A lysine on one of the target's strands, held between two aspartates of the antibody's light chain, is the landmark of this site. The target is the MPN domain of UPF0758 protein CBUD_1789 from Coxiella burnetii, and the binder is an antibody Fv. All structures and outcomes here are computed predictions, not experimental measurements.

Target: QLGCTQDAQQLLYAQLRHHESEVFACLFLDNRHRIIQFEKLFYGSINQASVHPREIIKRALYHNSAALIVAHNHPSGVPDPSQADRAATTHLKEALALIDVRLLDHIIIGDRNSFSFAESGLL

Starting design: VH: QITLKESGPTLVKPTQTLTLTCTFSGFSLAEEYILASWIRQPPGKALEWLASIVNNKFILNNPSLKSRLTVTKDTSKNQVVLTMTNMDPVDTATYYCARDDGKYPESGDDHIWGQGTLVTVSS VL: DIQMTQSPSSLSTSVGDRVTITCRASQDIGGDLAWYQQKPGKAPKLLIYAASKLLSGVASRFSGSGSGTDFTFTISSLQPEDVATYFCQQDKTTPFTFGQGTKLEIK

In silico complex, binder last:
């Protein structure tokens, strides 16, 4: 579990840290938590209005996903979650639960470090 | 200095399984988290991304090839291995491995490719 | 899959000339585009990431611009060592797809 989170962070760090604005991405996972697909879905400030569970659900169903890890970057370099990040995460988790898709983590990528909602007890 | 070297057969018959090895020198896969990728280039055609691996539980695969591909990391041998089943003449290509260390791209040894190995599939 | 279309497929020009290569994505990829150089007989080398950011050690005559679907790679003053094939690649969505390449030659 901790190793799995670290592995996801390394992949997501490589893909997200260079963006000038916030980018929200998904790792779509099967029921053994193997990665099916990676997609960057939303660009710009991340909040409940800009993170669209309907679109994430459509992609999750398209990929036949059992679980997701989601991520976004903070261009400031500070990975601490905002209240908007927390609200969007809760909303997404609830929406995915309705279709039996588990939200395993939300990872925020900073300059040299990252934040995991799961490891911090906020998921 | 970090280098990558692809090795394996240069001639494969149709339906056979191809196994290629990427050997890393200048750092340890056991001690460093990096993203390793396999990319191929058919003669005169575009590069095609095949897979990327962080570890044996975190692998991205090209969806069009996923039923034929297996990628593994063997940290004890400092290697990443590509296995591709049911080879066909259209799979004739130069196969490359590549490394991305996920650090700031403006720093040092962050994006390195091997020299590639030509694999010909013919009867 | 996101298709990447490069133009032109080949280009022959003179030392000192400005070179422009374009790359078009079949859907909006934001700034998720890289440019690679592949010299004859050698492996590809990353030059530009995030559409416009040069890797450390890459000559300043190389530049990239664009966002959304239309991207441009420029060599401000062509040098003999720039003979190569140049590729774009999107990294928005797997599979990470490449353009067909532009072969650059000197007259």
């Amino acid at each position: 579990q901790l190793g799995c989170t670290q592995d996801a962070q390394q992949l997501l760090y490589a893909q997200l840290r260079h963006h000038e604005s916030e980018v929200f991405a998904c790792l779509f996972l099967d029921n053994r938590h193997r990665i099916i697909q990676f997609e960057k879905l939303f660009y710009g400030s991340i909040n409940q209005a800009s993170v669209h569970p309907r679109e994430i659900i459509k992609r999750a169903l398209y990929h036949n996903s059992a679980a997701l890890i989601v991520a976004h970057n903070h261009p400031s370099g500070v990975p601490d979650p905002s209240q908007a990040d927390r609200a969007a995460t809760t909303h997404l988790k609830e929406a995915l639960a309705l279709i039996d898709v588990r939200l395993l983590d939300h990872i925020i990528i900073g300059d040299r470090n990252s934040f995991s909602f799961a490891e911090s007890g906020l998921l | 200095q970090i280098t990558l070297k692809e090795s394996g057969p240069t001639l494969v018959k149709p339906t056979q399984t191809l196994t290629l090895t990427c050997t890393f020198s200048g750092f340890s896969l056991a001690e460093e988290y990096i993203l390793a990728s396999w990319i191929r280039q058919p003669p005169g055609k575009a590069l095609e991304w095949l897979a990327s691996i962080v570890n044996n539980k975190f692998i991205l695969n090209n969806p069009s090839l996923k039923s034929r591909l297996t990628v593994t990391k063997d940290t004890s041998k400092n290697q990443v291995v590509l296995t591709m089943t049911n080879m066909d003449p259209v799979d004739t290509a130069t196969y490359y491995c590549a490394r991305d260390d996920g650090k700031y791209p403006e720093s040092g040894d962050d994006h390195i490719w091997g020299q590639g190995t030509l694999v010909t599939v013919s009867s | 899959d996101i298709q990447m279309t490069q133009s032109p497929s080949s280009l022959s020009t003179s030392v000192g000339d400005r070179v422009t290569i374009t790359c078009r994505a079949s859907q909006d990829i934001g700034g998720d585009l890289a440019w690679y150089q592949q010299k004859p007989g050698k492996a590809p080398k990353l030059l530009i990431y995030a559409a416009s950011k040069l890797l450390s050690g890459v000559a300043s005559r190389f530049s990239g611009s664009g966002s959304g679907t239309d991207f441009t790679f420029t060599i401000s003053s062509l040098q003999p060592e720039d003979v190569a094939t140049y590729f774009c690649q999107q990294d928005k969505t797997t599979p990470f797809t490449f353009g067909q390449g532009t072969k650059l030659e000197i007259k």

Binder residues are marked HC (heavy chain) or LC (light chain), and unmarked residues are the target's. Numbering runs sequentially along each chain. Each step mutates the parent, the best design so far.

## Step 1

Can I order HC Y104E/LC T94L without worrying about losing binding?

Result: No, binding likely drops, so the parent stays. HC Glu104 trades aromatic packing against Arg17 and Asp111 for a salt bridge with Arg112. LC Leu94 lacks threonine's hydroxyl and loses the hydrogen bonds to Phe38. Either change could be responsible.

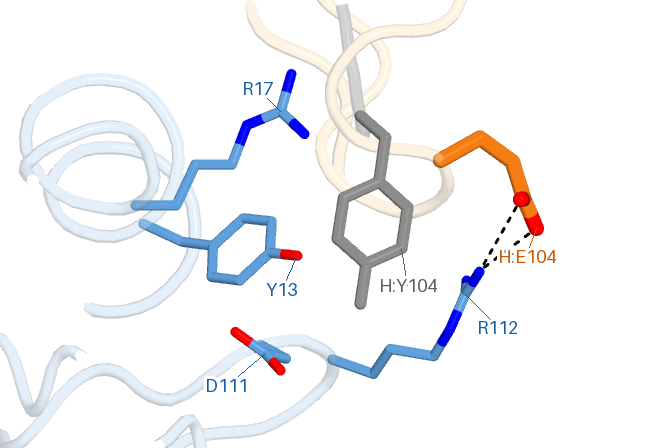
HC Y104E is shown near Tyr13, Arg17, Asp111 and Arg112, with the old side chain gray, the new one orange and target residues blue. Here and below, any dashes link polar atoms that lie close in one sampled model; the discussion ignores those that don't recur across predictions.

## Step 2

Quick sanity check on HC Y33N/LC D32W: gain, loss, or wash?

Result: A large predicted loss. In the parent, HC Tyr33 hydrogen-bonds to Asp7, while LC Asp32 pairs with Lys40 and bonds to His19 and Tyr43. The variant cannot be placed reliably, so its contacts offer no explanation.

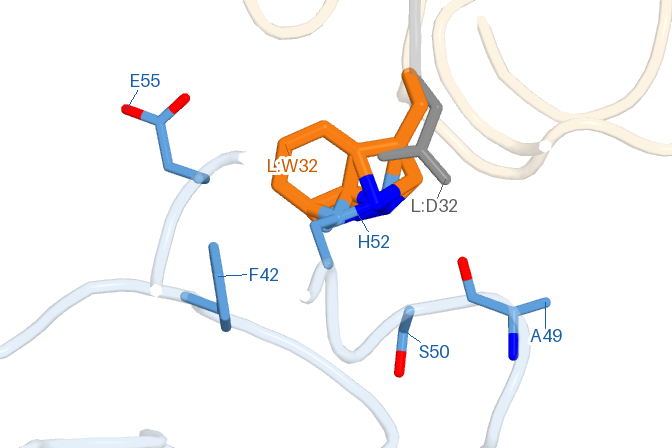
LC D32W appears with Phe42, His52 and Glu55, the parent overlaid on the new pose.

## Step 3

Is HC Y104E/LC K92R likely to gain or lose affinity?

Result: Likely to lose affinity. LC Arg92 keeps the bonds to the Lys40 backbone and adds contacts with Leu41 and Tyr43, but HC Glu104 leaves Arg17 and Asp111 for His18. Having also featured in step 1, this glutamate is suspect, though not isolated.

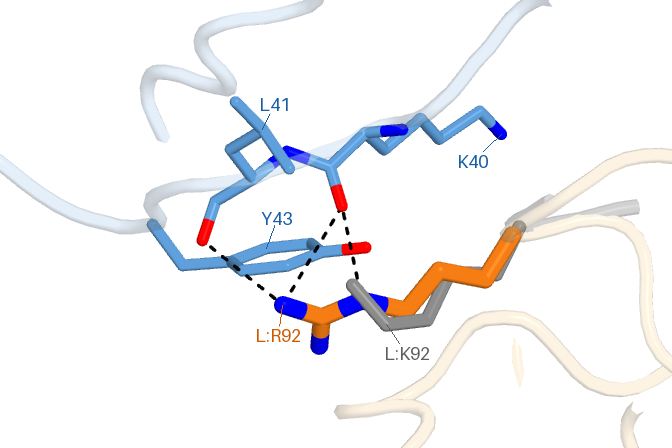
LC K92R is shown with Lys40, Leu41 and Tyr43.

## Step 4

What is the call on HC G102T/LC D32W: keep, cut, or indifferent?

Result: Indifferent; predicted binding is flat, and ties leave the parent in place. The pose shifts, with HC Thr102 only grazing the target. LC Trp32 lies against His19, Val23, Lys40 and Tyr43, perhaps offsetting the lost salt bridge and hydrogen bonds.

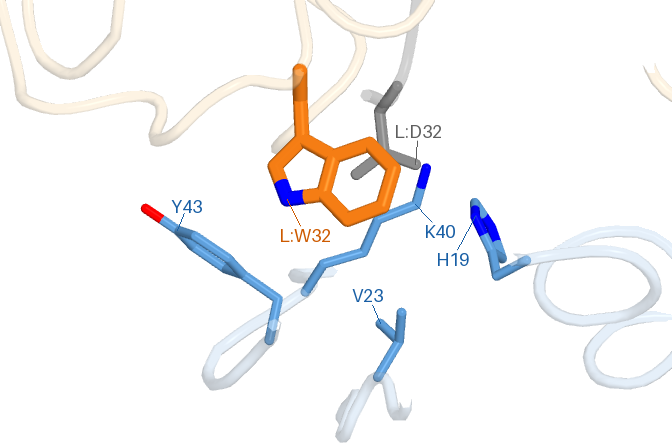
LC D32W sits among His19, Val23, Lys40 and Tyr43.

## Step 5

Does HC P105K/LC G31K improve recognition of the target?

Result: No; modelled recognition is about the same. HC Lys105 forms a salt bridge with Glu20 where proline had no lasting contact, while LC position 31 stays uninvolved. An exposed ion pair may barely repay the cost of shedding water.

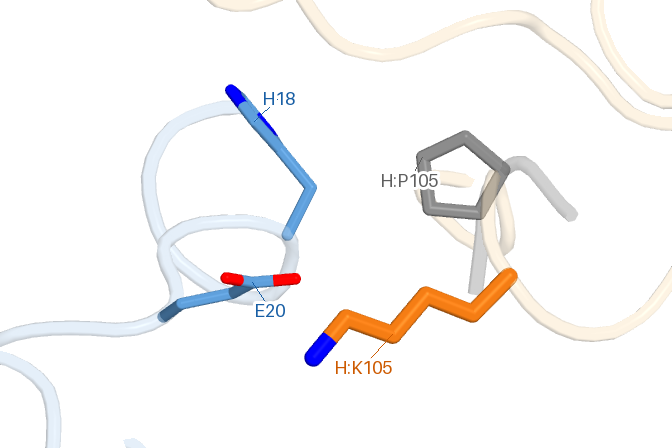
HC P105K appears with His18 and Glu20, the parent overlaid on the new pose.

## Step 6

Can I order HC Y33G without risking binding?

Result: Yes, binding should improve slightly, and this becomes the parent. Glycine in CDR-H1 gives up tyrosine's hydrogen bond and packing with Asp7 and merely brushes Gln10. These lost contacts do not explain the gain.

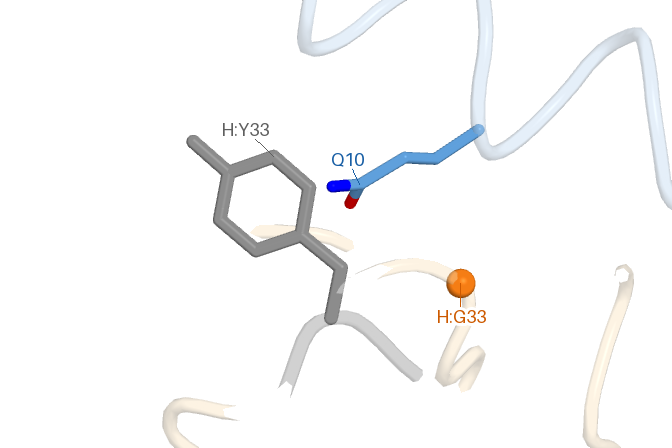
HC Y33G appears with Gln10, the old binder overlaid on the new pose.

## Step 7

Quick check on HC G33Y/LC T94I: gain, loss, or wash?

Result: A predicted wash. HC Tyr33 regains its bond to Asp7. LC Ile94 loses the hydroxyl's hydrogen bonds but rests against Gln37 and keeps its backbone bonds to Gln37 and Phe38, suggesting the hydroxyl is dispensable here.

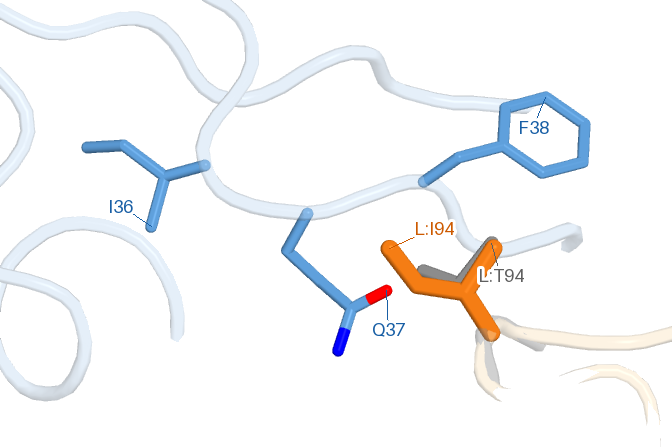
LC T94I is shown with Ile36, Gln37 and Phe38.

## Step 8

Is HC F58M/HC P105G likely to gain or lose affinity?

Result: Likely to gain affinity, and both mutations carry forward. HC Met58 in CDR-H2 covers Asp7, Ala8 and Ile35, as phenylalanine did, while HC Gly105 drops proline's contact with Arg17. A more adaptable hydrophobic side chain or a freer CDR-H3 could be the reason.

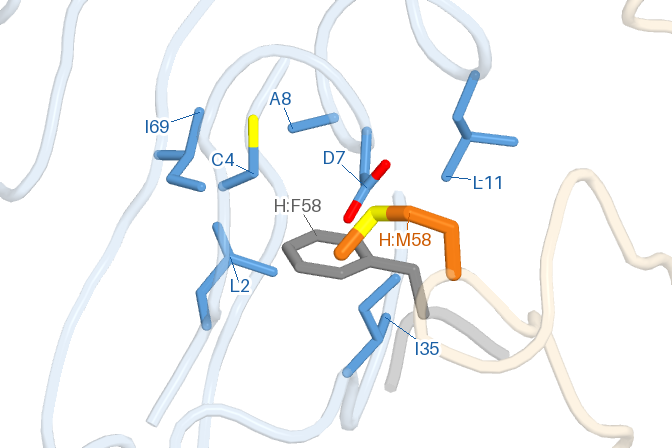
HC F58M sits among Asp7, Ala8, Leu11 and Ile35.

## Step 9

What is the call on HC Y104K/LC G30H: keep, cut, or indifferent?

Result: Keep; predicted binding improves, giving a new parent. HC Lys104 retains tyrosine's contact with His18, and HC Glu106 no longer sits near the like-charged Asp111. LC His30 reaches Tyr43, which glycine did not, and LC Lys92 joins it there. Added packing and reduced repulsion may both contribute.

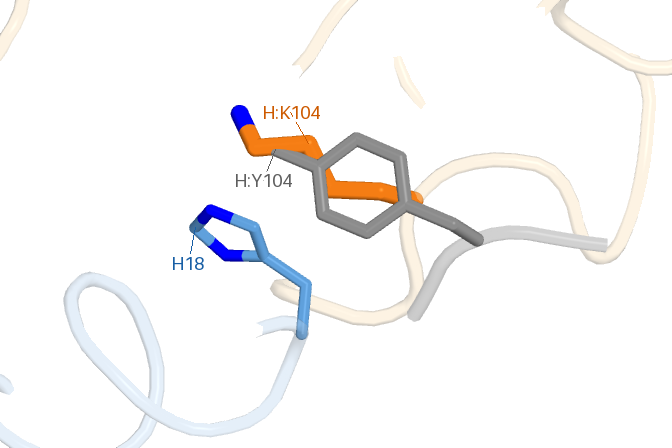
HC Y104K is shown beside His18.

## Step 10

Does LC K92V/LC T93G improve recognition of the target?

Result: No, modelled recognition worsens. LC Val92 keeps the backbone pairing with Lys40 but loses lysine's additional hydrogen bond and its Tyr43 contact. LC Gly93 gives up packing against Glu39, and the salt bridge from LC Asp91 to Lys40 disappears. Together the smaller residues probably loosen CDR-L3 along this strand.

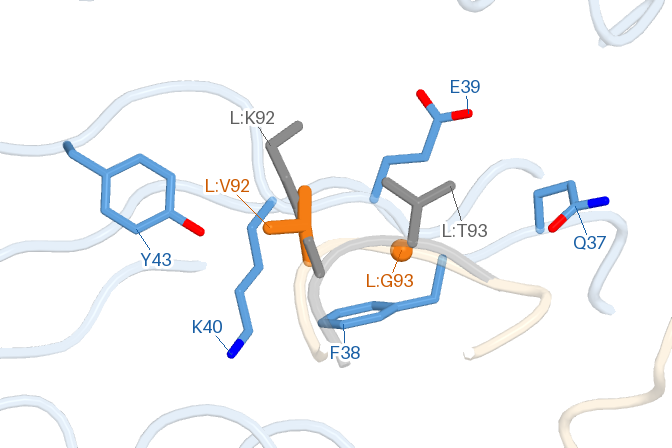
LC K92V/LC T93G is shown with Phe38, Glu39, Lys40 and Tyr43.

## Step 11

Can I order HC E32P/HC K57D without worrying about losing binding?

Result: Yes, binding should hold steady. HC Pro32 skims Gln10, as glutamate did. HC Asp57 gains contact with Gln1, Leu2 and Gly3 but brings negative charge near Asp7, effects that may cancel.

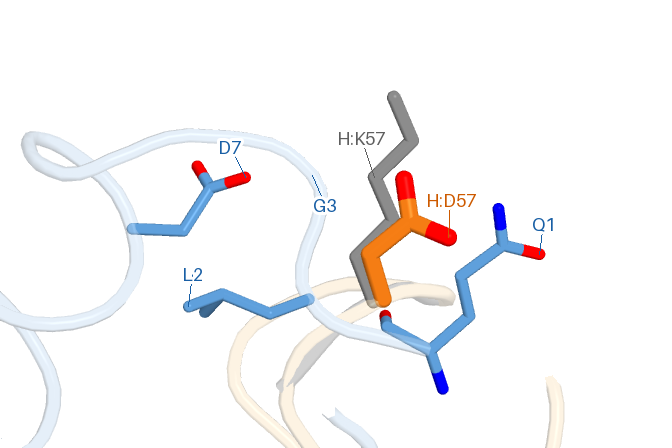
HC K57D appears with Gln1, Leu2, Gly3 and Asp7.

## Step 12

Quick sanity check on HC K57F/HC M58F: gain, loss, or wash?

Result: A computed wash. HC Phe57 leans on Arg34, where lysine only grazed Asp7, and HC Phe58 adds Cys4 and Ile69 to methionine's contacts. Meanwhile HC Lys104 leaves His18. The wider aromatic coverage brings no evident net benefit.

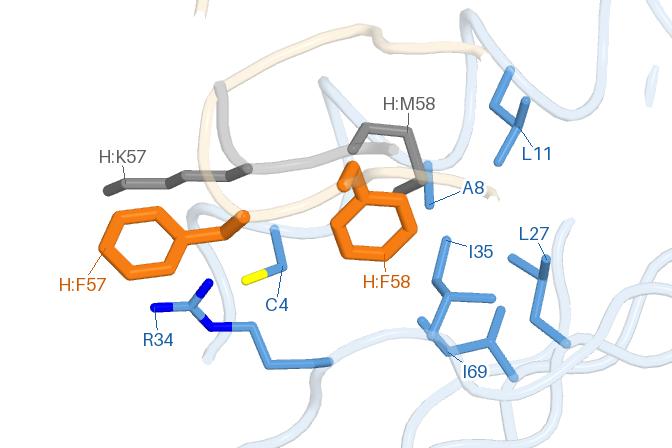
HC K57F/HC M58F is shown with Cys4, Leu11, Arg34, Ile35 and Ile69.

## Step 13

Is LC T93E likely to gain or lose affinity?

Result: Likely neither; affinity probably holds. LC Glu93 lies against Glu39 as threonine did, despite their matching charges. Packing may matter more than charge at this position.

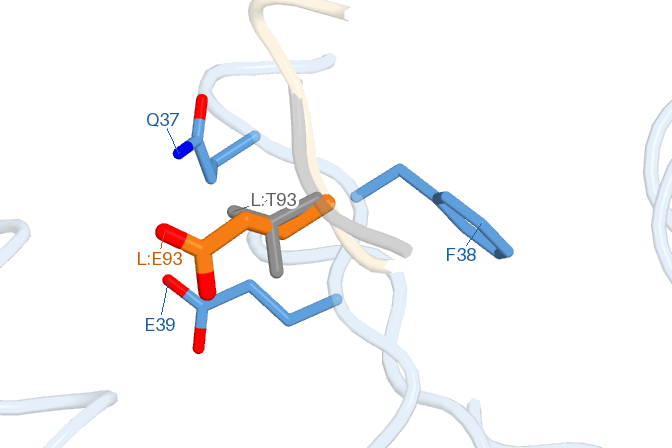
LC T93E appears with Gln37, Phe38 and Glu39.

## Step 14

What is the call on HC N55T/HC K57D: keep, cut, or indifferent?

Result: Indifferent; expected binding is flat. HC Thr55 preserves asparagine's hydrogen bond and packing with Asp7, as a small polar substitute can. HC Asp57 again approaches that acid without apparent net cost.

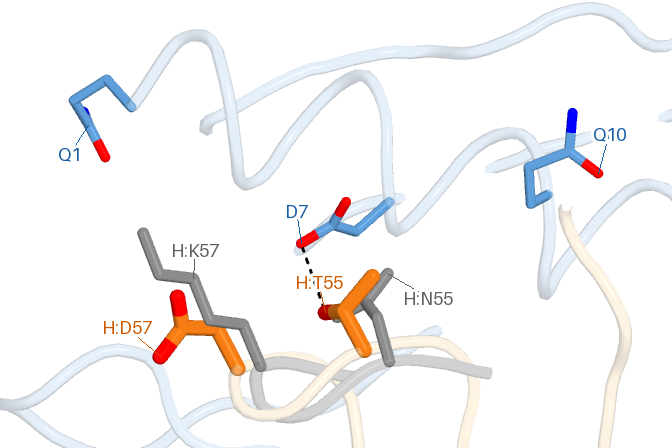
HC N55T/HC K57D is shown with Gln1, Asp7 and Gln10.

## Step 15

Does HC E32K/HC N55T improve recognition of the target?

Result: No; predicted recognition is essentially unaffected. HC Thr55 touches Asp7 without the hydrogen bond this time, while HC Lys32 makes fuller contact with Gln10 than glutamate did, possibly compensating.

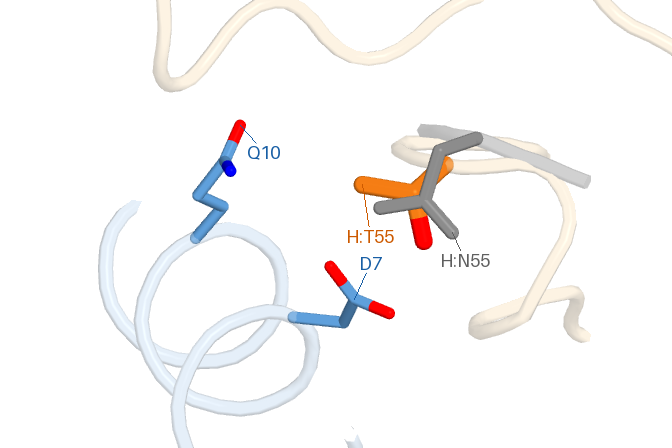
HC N55T appears beside Asp7 and Gln10.

## Step 16

Can I order LC H30I/LC T94L without risking binding?

Result: No, binding likely drops. LC Ile30 still meets Tyr43, and LC Leu94 keeps its backbone bonds but replaces the hydroxyl's bonds to Gln37 and Phe38 with packing. Since isoleucine is tolerated in step 7, LC position 94 may prefer a beta-branched shape, though losing histidine could also matter.

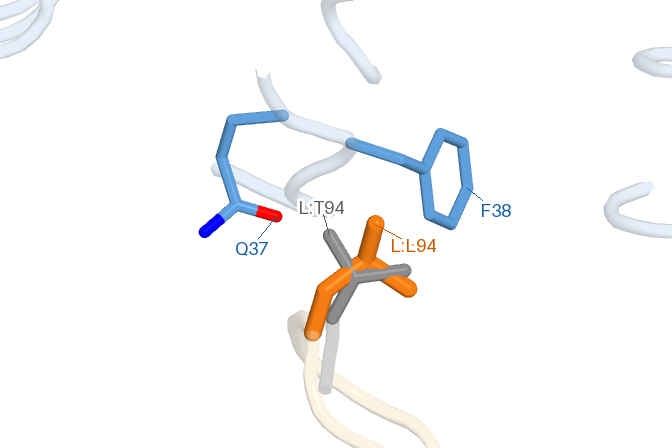
LC T94L is shown with Gln37 and Phe38.

## Step 17

Quick check on HC N55K: gain, loss, or wash?

Result: A predicted wash. HC Lys55 turns the hydrogen bond with Asp7 into a salt bridge, while HC Met58 loses contact with Ile35. Asp7 seems to accept either polar partner.

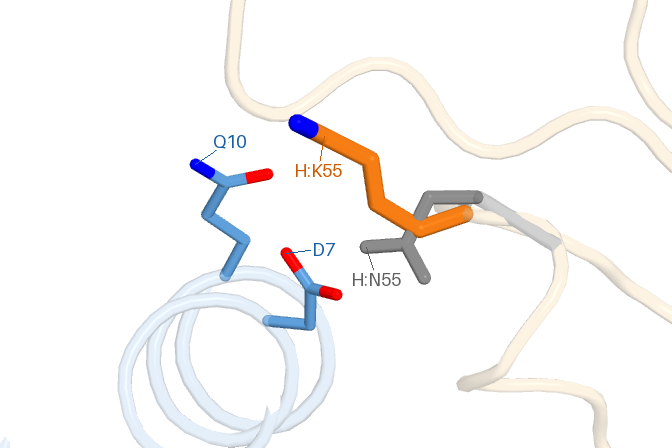
HC N55K appears with Asp7 and Gln10.

## What the target wants

The best design is the parent from step 9, carrying HC Y33G/F58M/Y104K/P105G and LC G30H. It is predicted to bind far better than the start.

Final design: VH: QITLKESGPTLVKPTQTLTLTCTFSGFSLAEEGILASWIRQPPGKALEWLASIVNNKMILNNPSLKSRLTVTKDTSKNQVVLTMTNMDPVDTATYYCARDDGKKGESGDDHIWGQGTLVTVSS VL: DIQMTQSPSSLSTSVGDRVTITCRASQDIHGDLAWYQQKPGKAPKLLIYAASKLLSGVASRFSGSGSGTDFTFTISSLQPEDVATYFCQQDKTTPFTFGQGTKLEIK

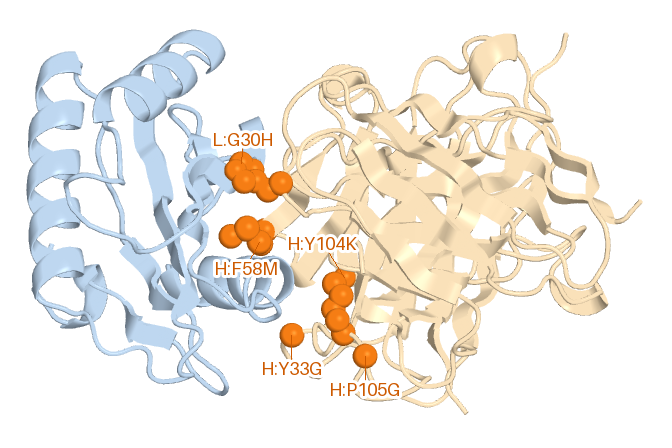
The final complex has the target in pale blue, the binder in pale orange and side chains that differ from the start as orange spheres.

The predictions favor a light chain that follows the strand from Gln37 to Lys40. LC Asp32 and LC Asp91 supply acids for Lys40, LC Lys92 and LC Thr94 pair with the target's backbone, LC Phe96 covers Phe38, and LC His30 meets Tyr43. LC position 93 appears to want a side chain that reaches Glu39, and LC position 94 a beta-branched one.

On the heavy chain, they favor hydrophobic HC Val54, HC Met58 and HC Leu60 around Leu11, a polar partner for Asp7 at HC position 55, and, slightly, glycine at HC position 33. The preferred CDR-H3 has HC Lys104 against His18, a flexible HC Gly105, and HC Glu106 paired with Arg17.

They disfavor variants containing HC Y104E or LC T94L, the pair LC K92V/LC T93G, and above all HC Y33N/LC D32W, although none of these mutations is tested alone. Extra salt bridges or aromatic contacts do not by themselves ensure better predicted binding.